# Fitting a minibinder to an oily site on an NTF2 family protein

How do you cover a patch of leucines, isoleucines and aromatic rings while also satisfying the polar groups scattered around it? Burying nonpolar surface is favorable, but taking water away from a charge or a backbone amide has a cost unless a new partner is supplied. That is the problem posed by this target, a nuclear transport factor 2 family protein from Pseudomonadota.

Target sequence: MDNGNAAIDVRVRDLKIWYADLTPESLTAIDQFYTDDAFFKDPFNEVKGRTSIHTIFAHMFRTTENPRFEFIETITQHDQAFLSWCFRFALNGKQYEVMGASHLKFDESGRICMHRDYWDPAEELWQKIPVLGALIRWLRNKFVAH

The starting binder is an 82-residue helical miniprotein: SEEREEEKRKFIEALKELLEEAIEKGISKDEGMEKLLEMLEKLFDDEEEFEEFREYFEENVKDFSKEELVLMLKSIISALEN

The predicted pose of the binder on its target:
Amino acid sequence: MDNGNAAIDVRVRDLKIWYADLTPESLTAIDQFYTDDAFFKDPFNEVKGRTSIHTIFAHMFRTTENPRFEFIETITQHDQAFLSWCFRFALNGKQYEVMGASHLKFDESGRICMHRDYWDPAEELWQKIPVLGALIRWLRNKFVAH
Amino acid sequence: SEEREEEKRKFIEALKELLEEAIEKGISKDEGMEKLLEMLEKLFDDEEEFEEFREYFEENVKDFSKEELVLMLKSIISALEN
């Protein structure tokens, strides 16, 4: 059966399960979900290629404690999906919570060829790390015209 | 002003070089923080103000991991480019 637009709901369901239970071991299944040349972008990263995306996810496991997604809303249309979520993790024992959304586009094989995450680093991270928020505001004032 | 834009561009480039060192060359968190402080020092007009800032900064980052340094650098770069 062609896994094009008619099967996107099933693909998104399986993707959410994979993401919600993601472990270093289950990361090896990334080729079932992403095309070889998939595009990925978030506030910190912009890469092309499944190998590069694998590296980003692997770094997440090495640099965060207990990273996990909770999916909230899912909207699909044709070959695209929008997923809203809450991403939780810890750094050095401190808990962080990032609210965001993903825009996904699927190719004819039903794998992700484009993945863009939208979330606001200022609201979700900088203001929760006192030194960082203050430093960023000071730097912006230093350079922006006054 | 064009002078401030050039100064900002140079600062962002230096931050990107430091980020690359932190990720790829295995510098320690302490080495990375010291290099960041050296870059920030150049932006202060008054040496005493910098020393007060440095003491505040070091106290607040003393328990940071290298991963938190990387997060800080990425965040500063993103904020200055946007």

All structures and outcomes here reflect a computer model's view of the interface, and none is a laboratory measurement. Each mutant is built from and compared with the template, meaning the best design up to that point.

## Around the target's F143 and L91

Predicted binding strength for the L43Y and L80V double mutant is about level with the template. At binder position 43, in helix 2, tyrosine lies against the target's W138 and F143 as leucine does, and keeps the backbone hydrogen bond to K142. In helix 4, the smaller valine still reaches the target's L139 and F143. Both replacements offer nonpolar surface to nonpolar partners, which may be why the pair is tolerated. The template stays as it is.

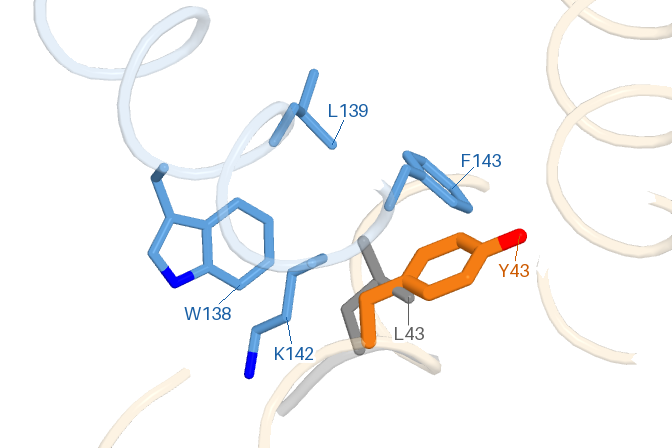
L43Y beside the target's W138, L139, K142 and F143, with the old side chain in gray, the new one in orange and target residues in blue. Here and below, any dashes link polar atoms that lie close in one sampled model; only those that persist from model to model count as bonds in the text.

When K8A and E68D are introduced together, predicted binding is greatly weakened. In the template, K8 in helix 1 rests on the target's F143, and E68 in helix 4 rests on its L91. Both mutations shorten a side chain whose carbon stem can cover a hydrophobic neighbor. The mutant cannot be placed reliably on the target, however, so its contacts are unknown and the blame cannot be divided. Neither mutation is kept.

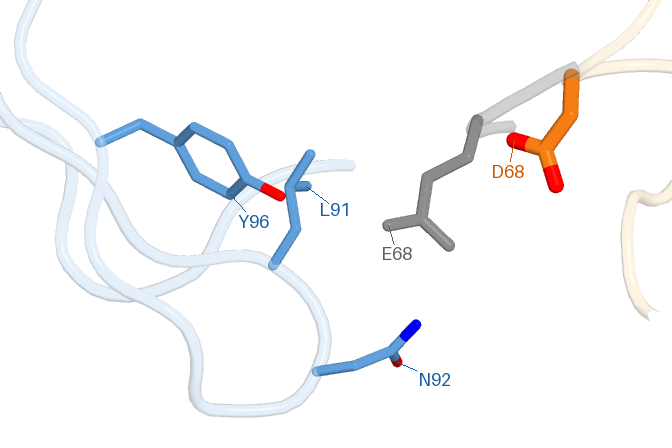
E68D near the target's L91, N92 and Y96.

## Helices 3 and 4 and the neighboring rim

With N60K and E67N, the modelled complex seems more tightly bound. In helix 3, N60 sits against the target's V131, whereas lysine only grazes P130 and V131. In helix 4, asparagine keeps the glutamate's contact with the target's T63 and adds a hydrogen bond to its backbone. An amide can donate to a backbone carbonyl, which a charged carboxylate cannot.

Elsewhere, binder E24 gains a hydrogen bond to the target's H59 and a salt bridge with R62. Binder F64 also reaches the target's P130, while binder M72 leaves L132. The new polar links plausibly help, but neither mutation can be credited alone. This double mutant becomes the template.

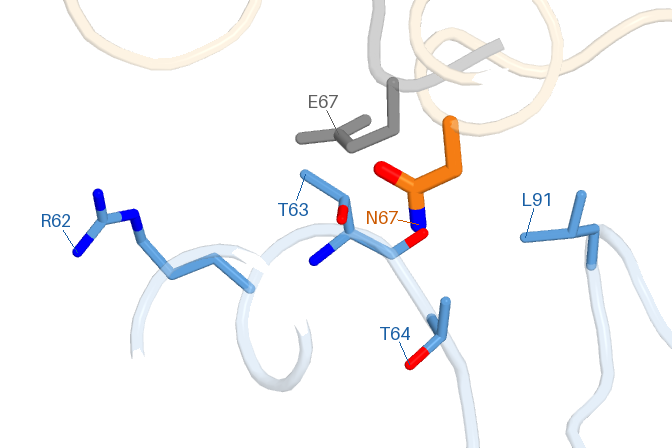
E67N near the target's R62, T63, T64 and L91.

As for S78W, this mutant is predicted to bind more loosely. The serine in helix 4 hydrogen-bonds to the backbone of the target's P43 and touches the target's F44. Tryptophan keeps both interactions and spreads onto P43 and W126, and binder E68 gains a salt bridge with the target's K94. But the binder's E24 loses its bond to H59, and its L71 comes off L91. The large ring may be nudging the binder out of position, and the template keeps its serine.

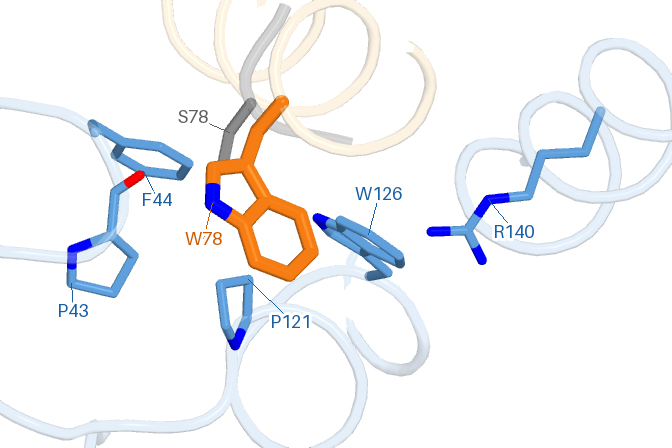
S78W among the target's P43, F44, P121, W126 and R140.

Computed binding strength for Y56F seems level with the template. Either ring in helix 3 lies against the target's V131, and binder I23 picks up a backbone hydrogen bond to the target's R62. A valine side chain has no use for a hydroxyl, so the ring probably does the work here. Y56 stays.

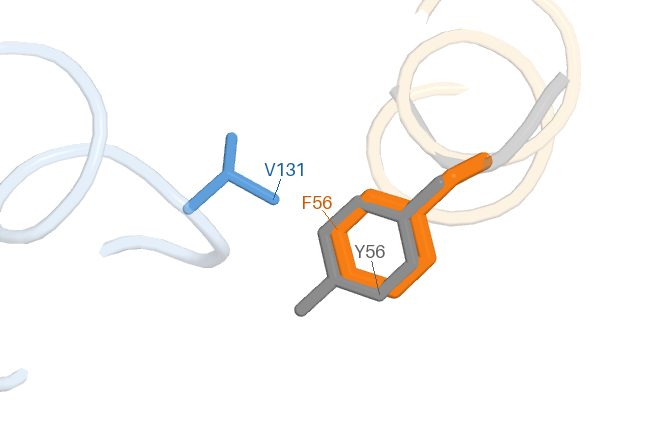
Y56F next to the target's V131.

When A79L goes into the template, modelled binding is much weaker. The alanine in helix 4 fits against the target's W126 and I136, with a backbone hydrogen bond to R140. Leucine touches all three residues but loses that bond, and neighboring binder L80 loses contact with R140. The likely trouble is that extra bulk holds the helix away from the target. Leucine is not adopted.

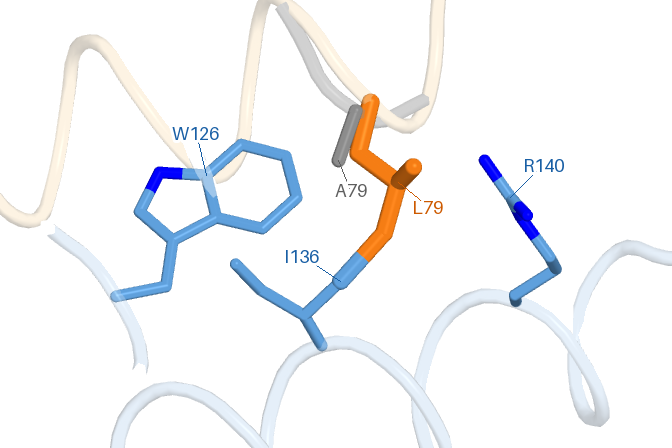
A79L facing the target's W126, I136 and R140.

With L71K, the complex is expected to be far more loosely bound. This helix 4 leucine nestles among the target's F44, L91, L125 and I129, an entirely hydrophobic set of partners. The mutant has no dependable predicted placement. A reasonable inference is that lysine would have to bury its charge with nothing to neutralize it. L71 is retained.

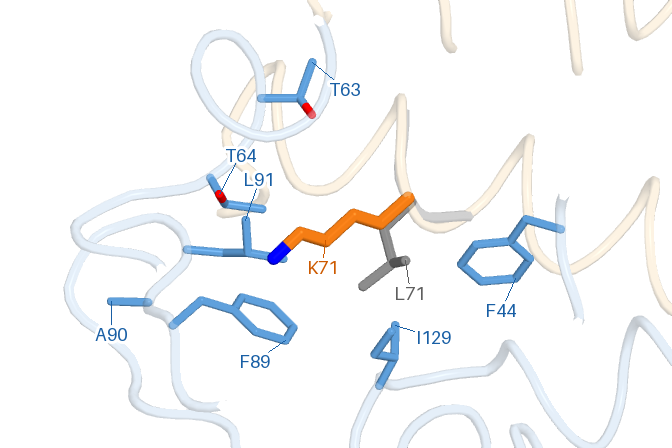
L71K laid onto the earlier design's pose, with the target's F44, T63, T64, F89, A90, L91 and I129.

The K74M mutant is predicted to bind much like the template. Lysine and methionine both lay a long, flexible chain from helix 4 against the target's F44, so the charge appears dispensable. Binder M72 regains the target's L132, while binder V70 leaves T63 and binder E24 loses its links to H59 and R62. These shifts may offset one another, and the template is unchanged.

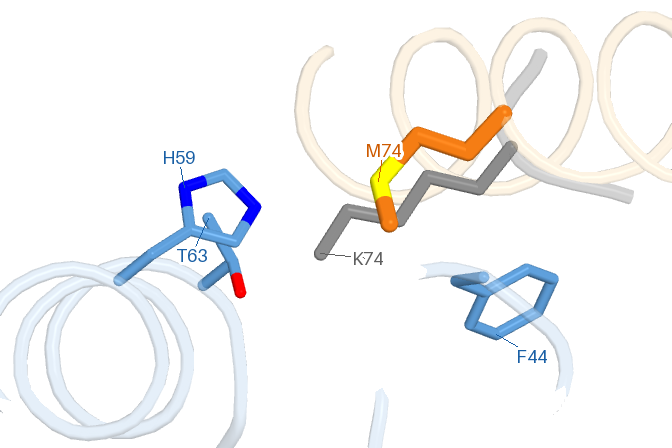
K74M with the target's F44, H59 and T63.

## From the polar edge back to helix 4

Predicted binding strength for E24D is higher than for the template. In helix 1, aspartate makes the same hydrogen bond to the target's H59 and the same salt bridge with R62 as glutamate, so the contacts alone do not explain the gain. Possibly the shorter side chain gives up less freedom when it is held in place. D24 joins the template.

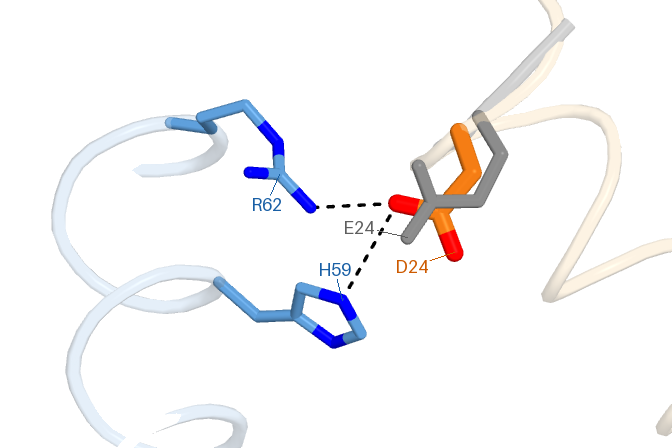
E24D facing the target's H59 and R62.

When S78W is introduced into this updated template, computed binding is sharply weakened. Tryptophan touches the target's P43, F44, P121 and W126, but this time the serine's hydrogen bond to the P43 backbone is gone. Binder I23 and V70 both lose the target's T63 as well. In both backgrounds the ring gains local contact while contacts farther away disappear, which suggests it is too large for the spot. Serine stays.

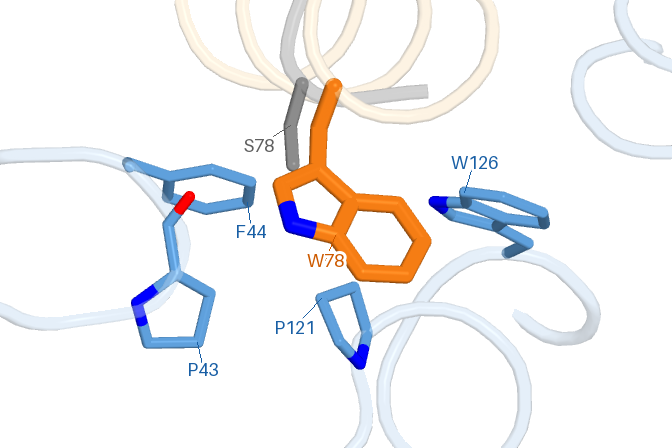
S78W against the target's P43, F44, P121 and W126.

With E68T, the predicted complex seems far more loosely bound. Glutamate lies along the target's L91, which threonine hardly reaches. The hydrogen bonds from binder D24 to the target's H59 and from binder N67 to the T63 backbone also vanish. Length may be what matters at position 68, an idea that fits the earlier mutant containing E68D, although threonine also removes the charge and suits a helix less well. E68 is kept.

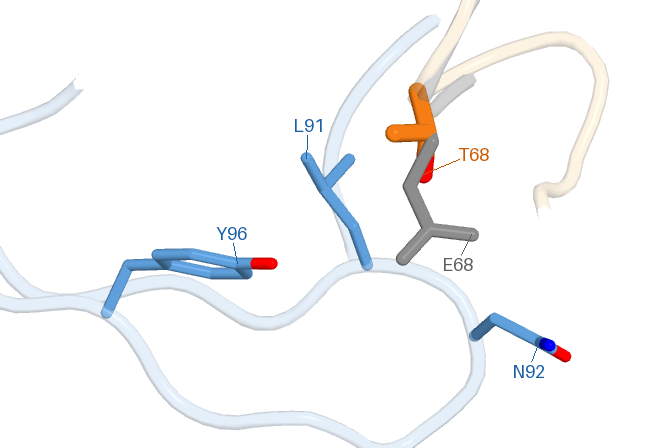
E68T near the target's L91, N92 and Y96.

As for A79G, the prediction is tighter binding. Glycine gives up the alanine's contacts with the target's W126 and I136 but preserves the backbone hydrogen bond to R140, and binder L80 loses touch with the target's F143. Having fewer contacts does not itself explain a gain. Still, glycine ranks above alanine and alanine above leucine, which suggests that the helix benefits from a close approach here. G79 is carried forward.

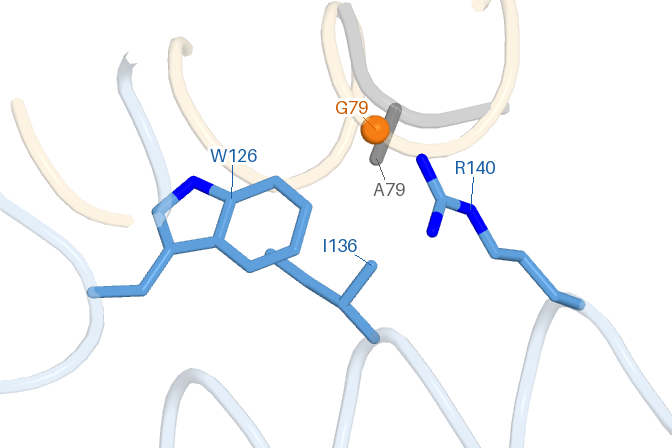
A79G beside the target's W126, I136 and R140.

## Along the target's I129 to F143 stretch

Modelled binding strength for F57Q is far lower than for the template. The phenylalanine in helix 3 covers the target's V131, while glutamine makes only glancing contact. Binder F53 takes up contact with the target's L135 as binder L40 loses it. A polar amide is probably a poor substitute for the ring on this oily surface, and it may disturb the binder's own packing too. F57 remains.

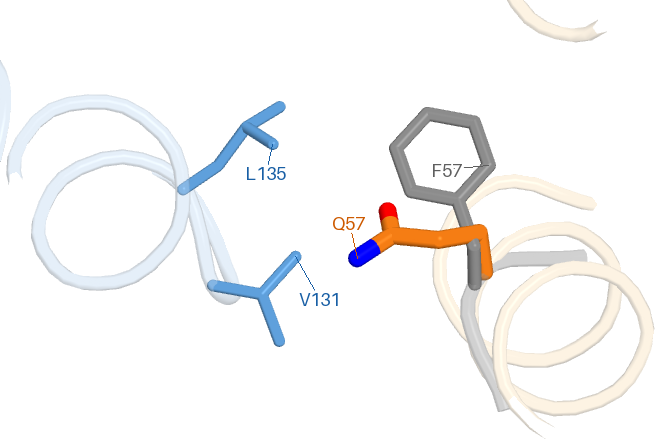
F57Q near the target's V131 and L135.

When L80F is introduced, predicted binding is heavily weakened. Leucine, near the end of helix 4, touches the target's L139 and R140. Phenylalanine keeps both and adds F143, so no lost contact accounts for the drop. Crowding by the rigid ring is one possibility, consistent with the smaller valine being tolerated earlier alongside L43Y. The template keeps L80.

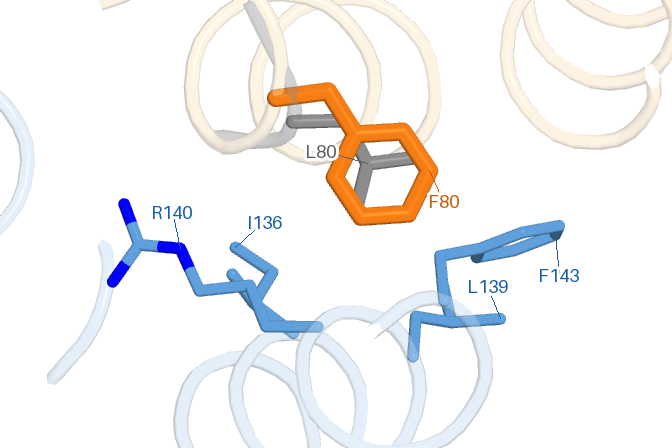
L80F among the target's I136, L139, R140 and F143.

With F44Y in the binder, the computed complex seems more loosely bound. This residue, in the loop after helix 2, rests on the target's W138 with either ring, so the contacts offer no explanation. The added hydroxyl may be partly shielded from water without finding a partner. Phenylalanine is retained.

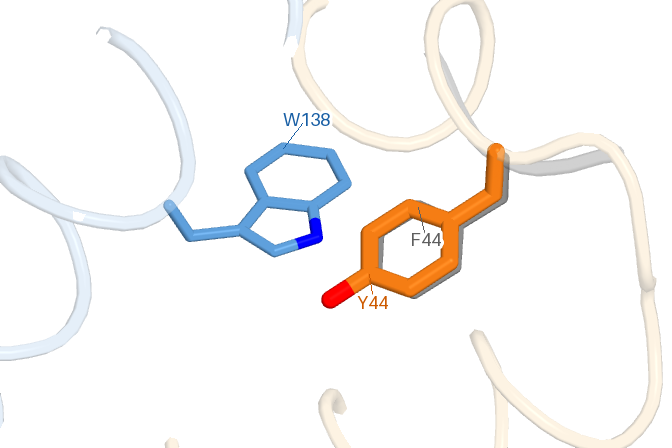
The binder's F44Y against the target's W138.

The K8M mutant is expected to bind about as tightly as the template. Methionine reaches from helix 1 to the target's F143 just as lysine does, which suggests that a long side chain suffices without a positive charge. This does not settle what K8A contributed earlier, since alanine loses the length too. K8 stays.

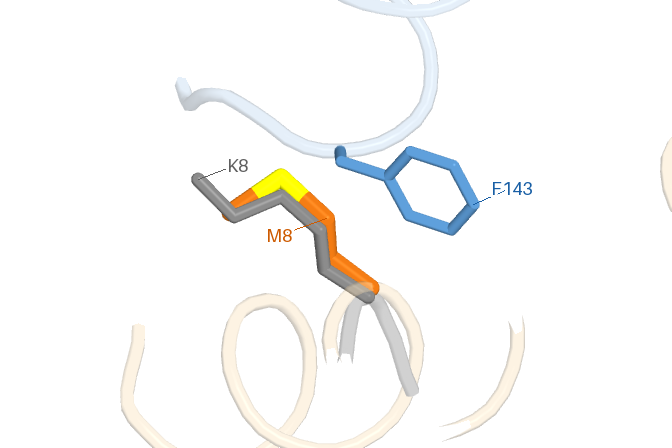
K8M next to the target's F143.

Predicted binding strength for K60Y is far below the template's. In the current template, the helix 3 lysine lies against the target's V131, but the tyrosine mutant gives no trustworthy binding arrangement to compare. Asparagine and lysine are both accommodated here, so the broad, stiff ring may be what fits poorly. K60 is kept.

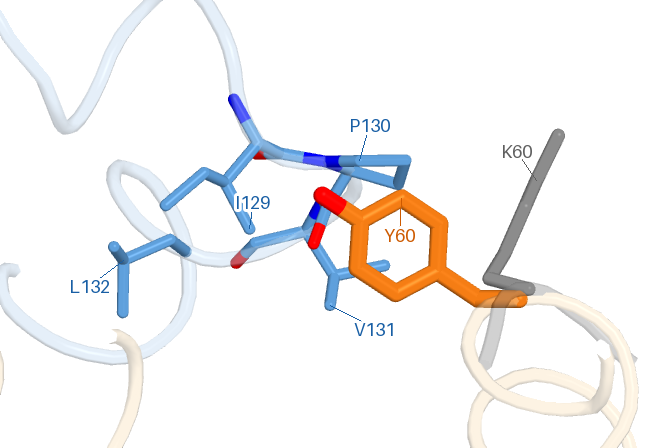
K60Y laid onto the earlier design's pose, with the target's I129, P130, V131 and L132.

## The whole interface

The best design carries E24D, N60K, E67N and A79G. It is predicted to bind far better than the starting binder, and its interface is modelled with confidence.

Final sequence: SEEREEEKRKFIEALKELLEEAIDKGISKDEGMEKLLEMLEKLFDDEEEFEEFREYFEEKVKDFSKNELVLMLKSIISGLEN

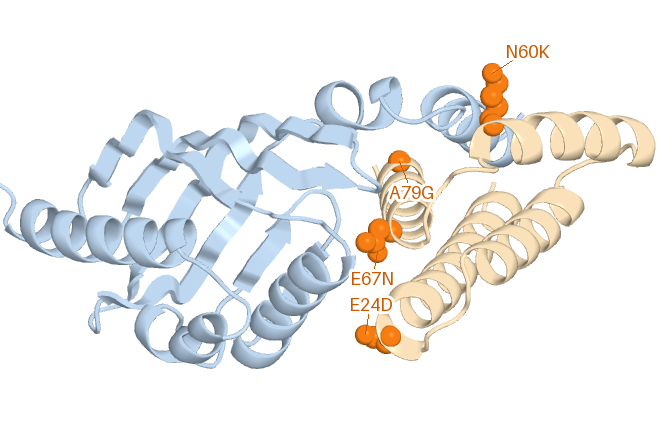
The final complex, with the target in pale blue, the binder in pale orange and side chains that differ from the start as orange spheres.

The predictions favor a hydrophobic center. Binder L71 sits among the target's F44, F89, L91, L125 and I129, binder F57 covers V131, and binder F44 meets W138. Keep these nonpolar, since a charge at 71, an amide at 57 and even a hydroxyl at 44 all lower predicted binding. The binder's F11, L40 and L43 extend this cover over the target's L135 to F143, though 11 and 40 are untested.

Toward the end of helix 4, the models prefer modest size: serine at 78 for the target's P43 backbone, glycine at 79 for a backbone bond to R140, and an aliphatic residue at 80 against L139. Larger side chains fare worse at all three positions even when they touch more of the target, and tyrosine at 60 is also best avoided.

Around the rim, the favored arrangement has binder D24 facing the target's H59 and R62, the long E68 lying along L91, and N67 bonding to the T63 backbone, with the caveat that N67 is only ever introduced together with K60. Positions 8 and 74 accept lysine or methionine and position 56 accepts tyrosine or phenylalanine, with no clear predicted gain from switching.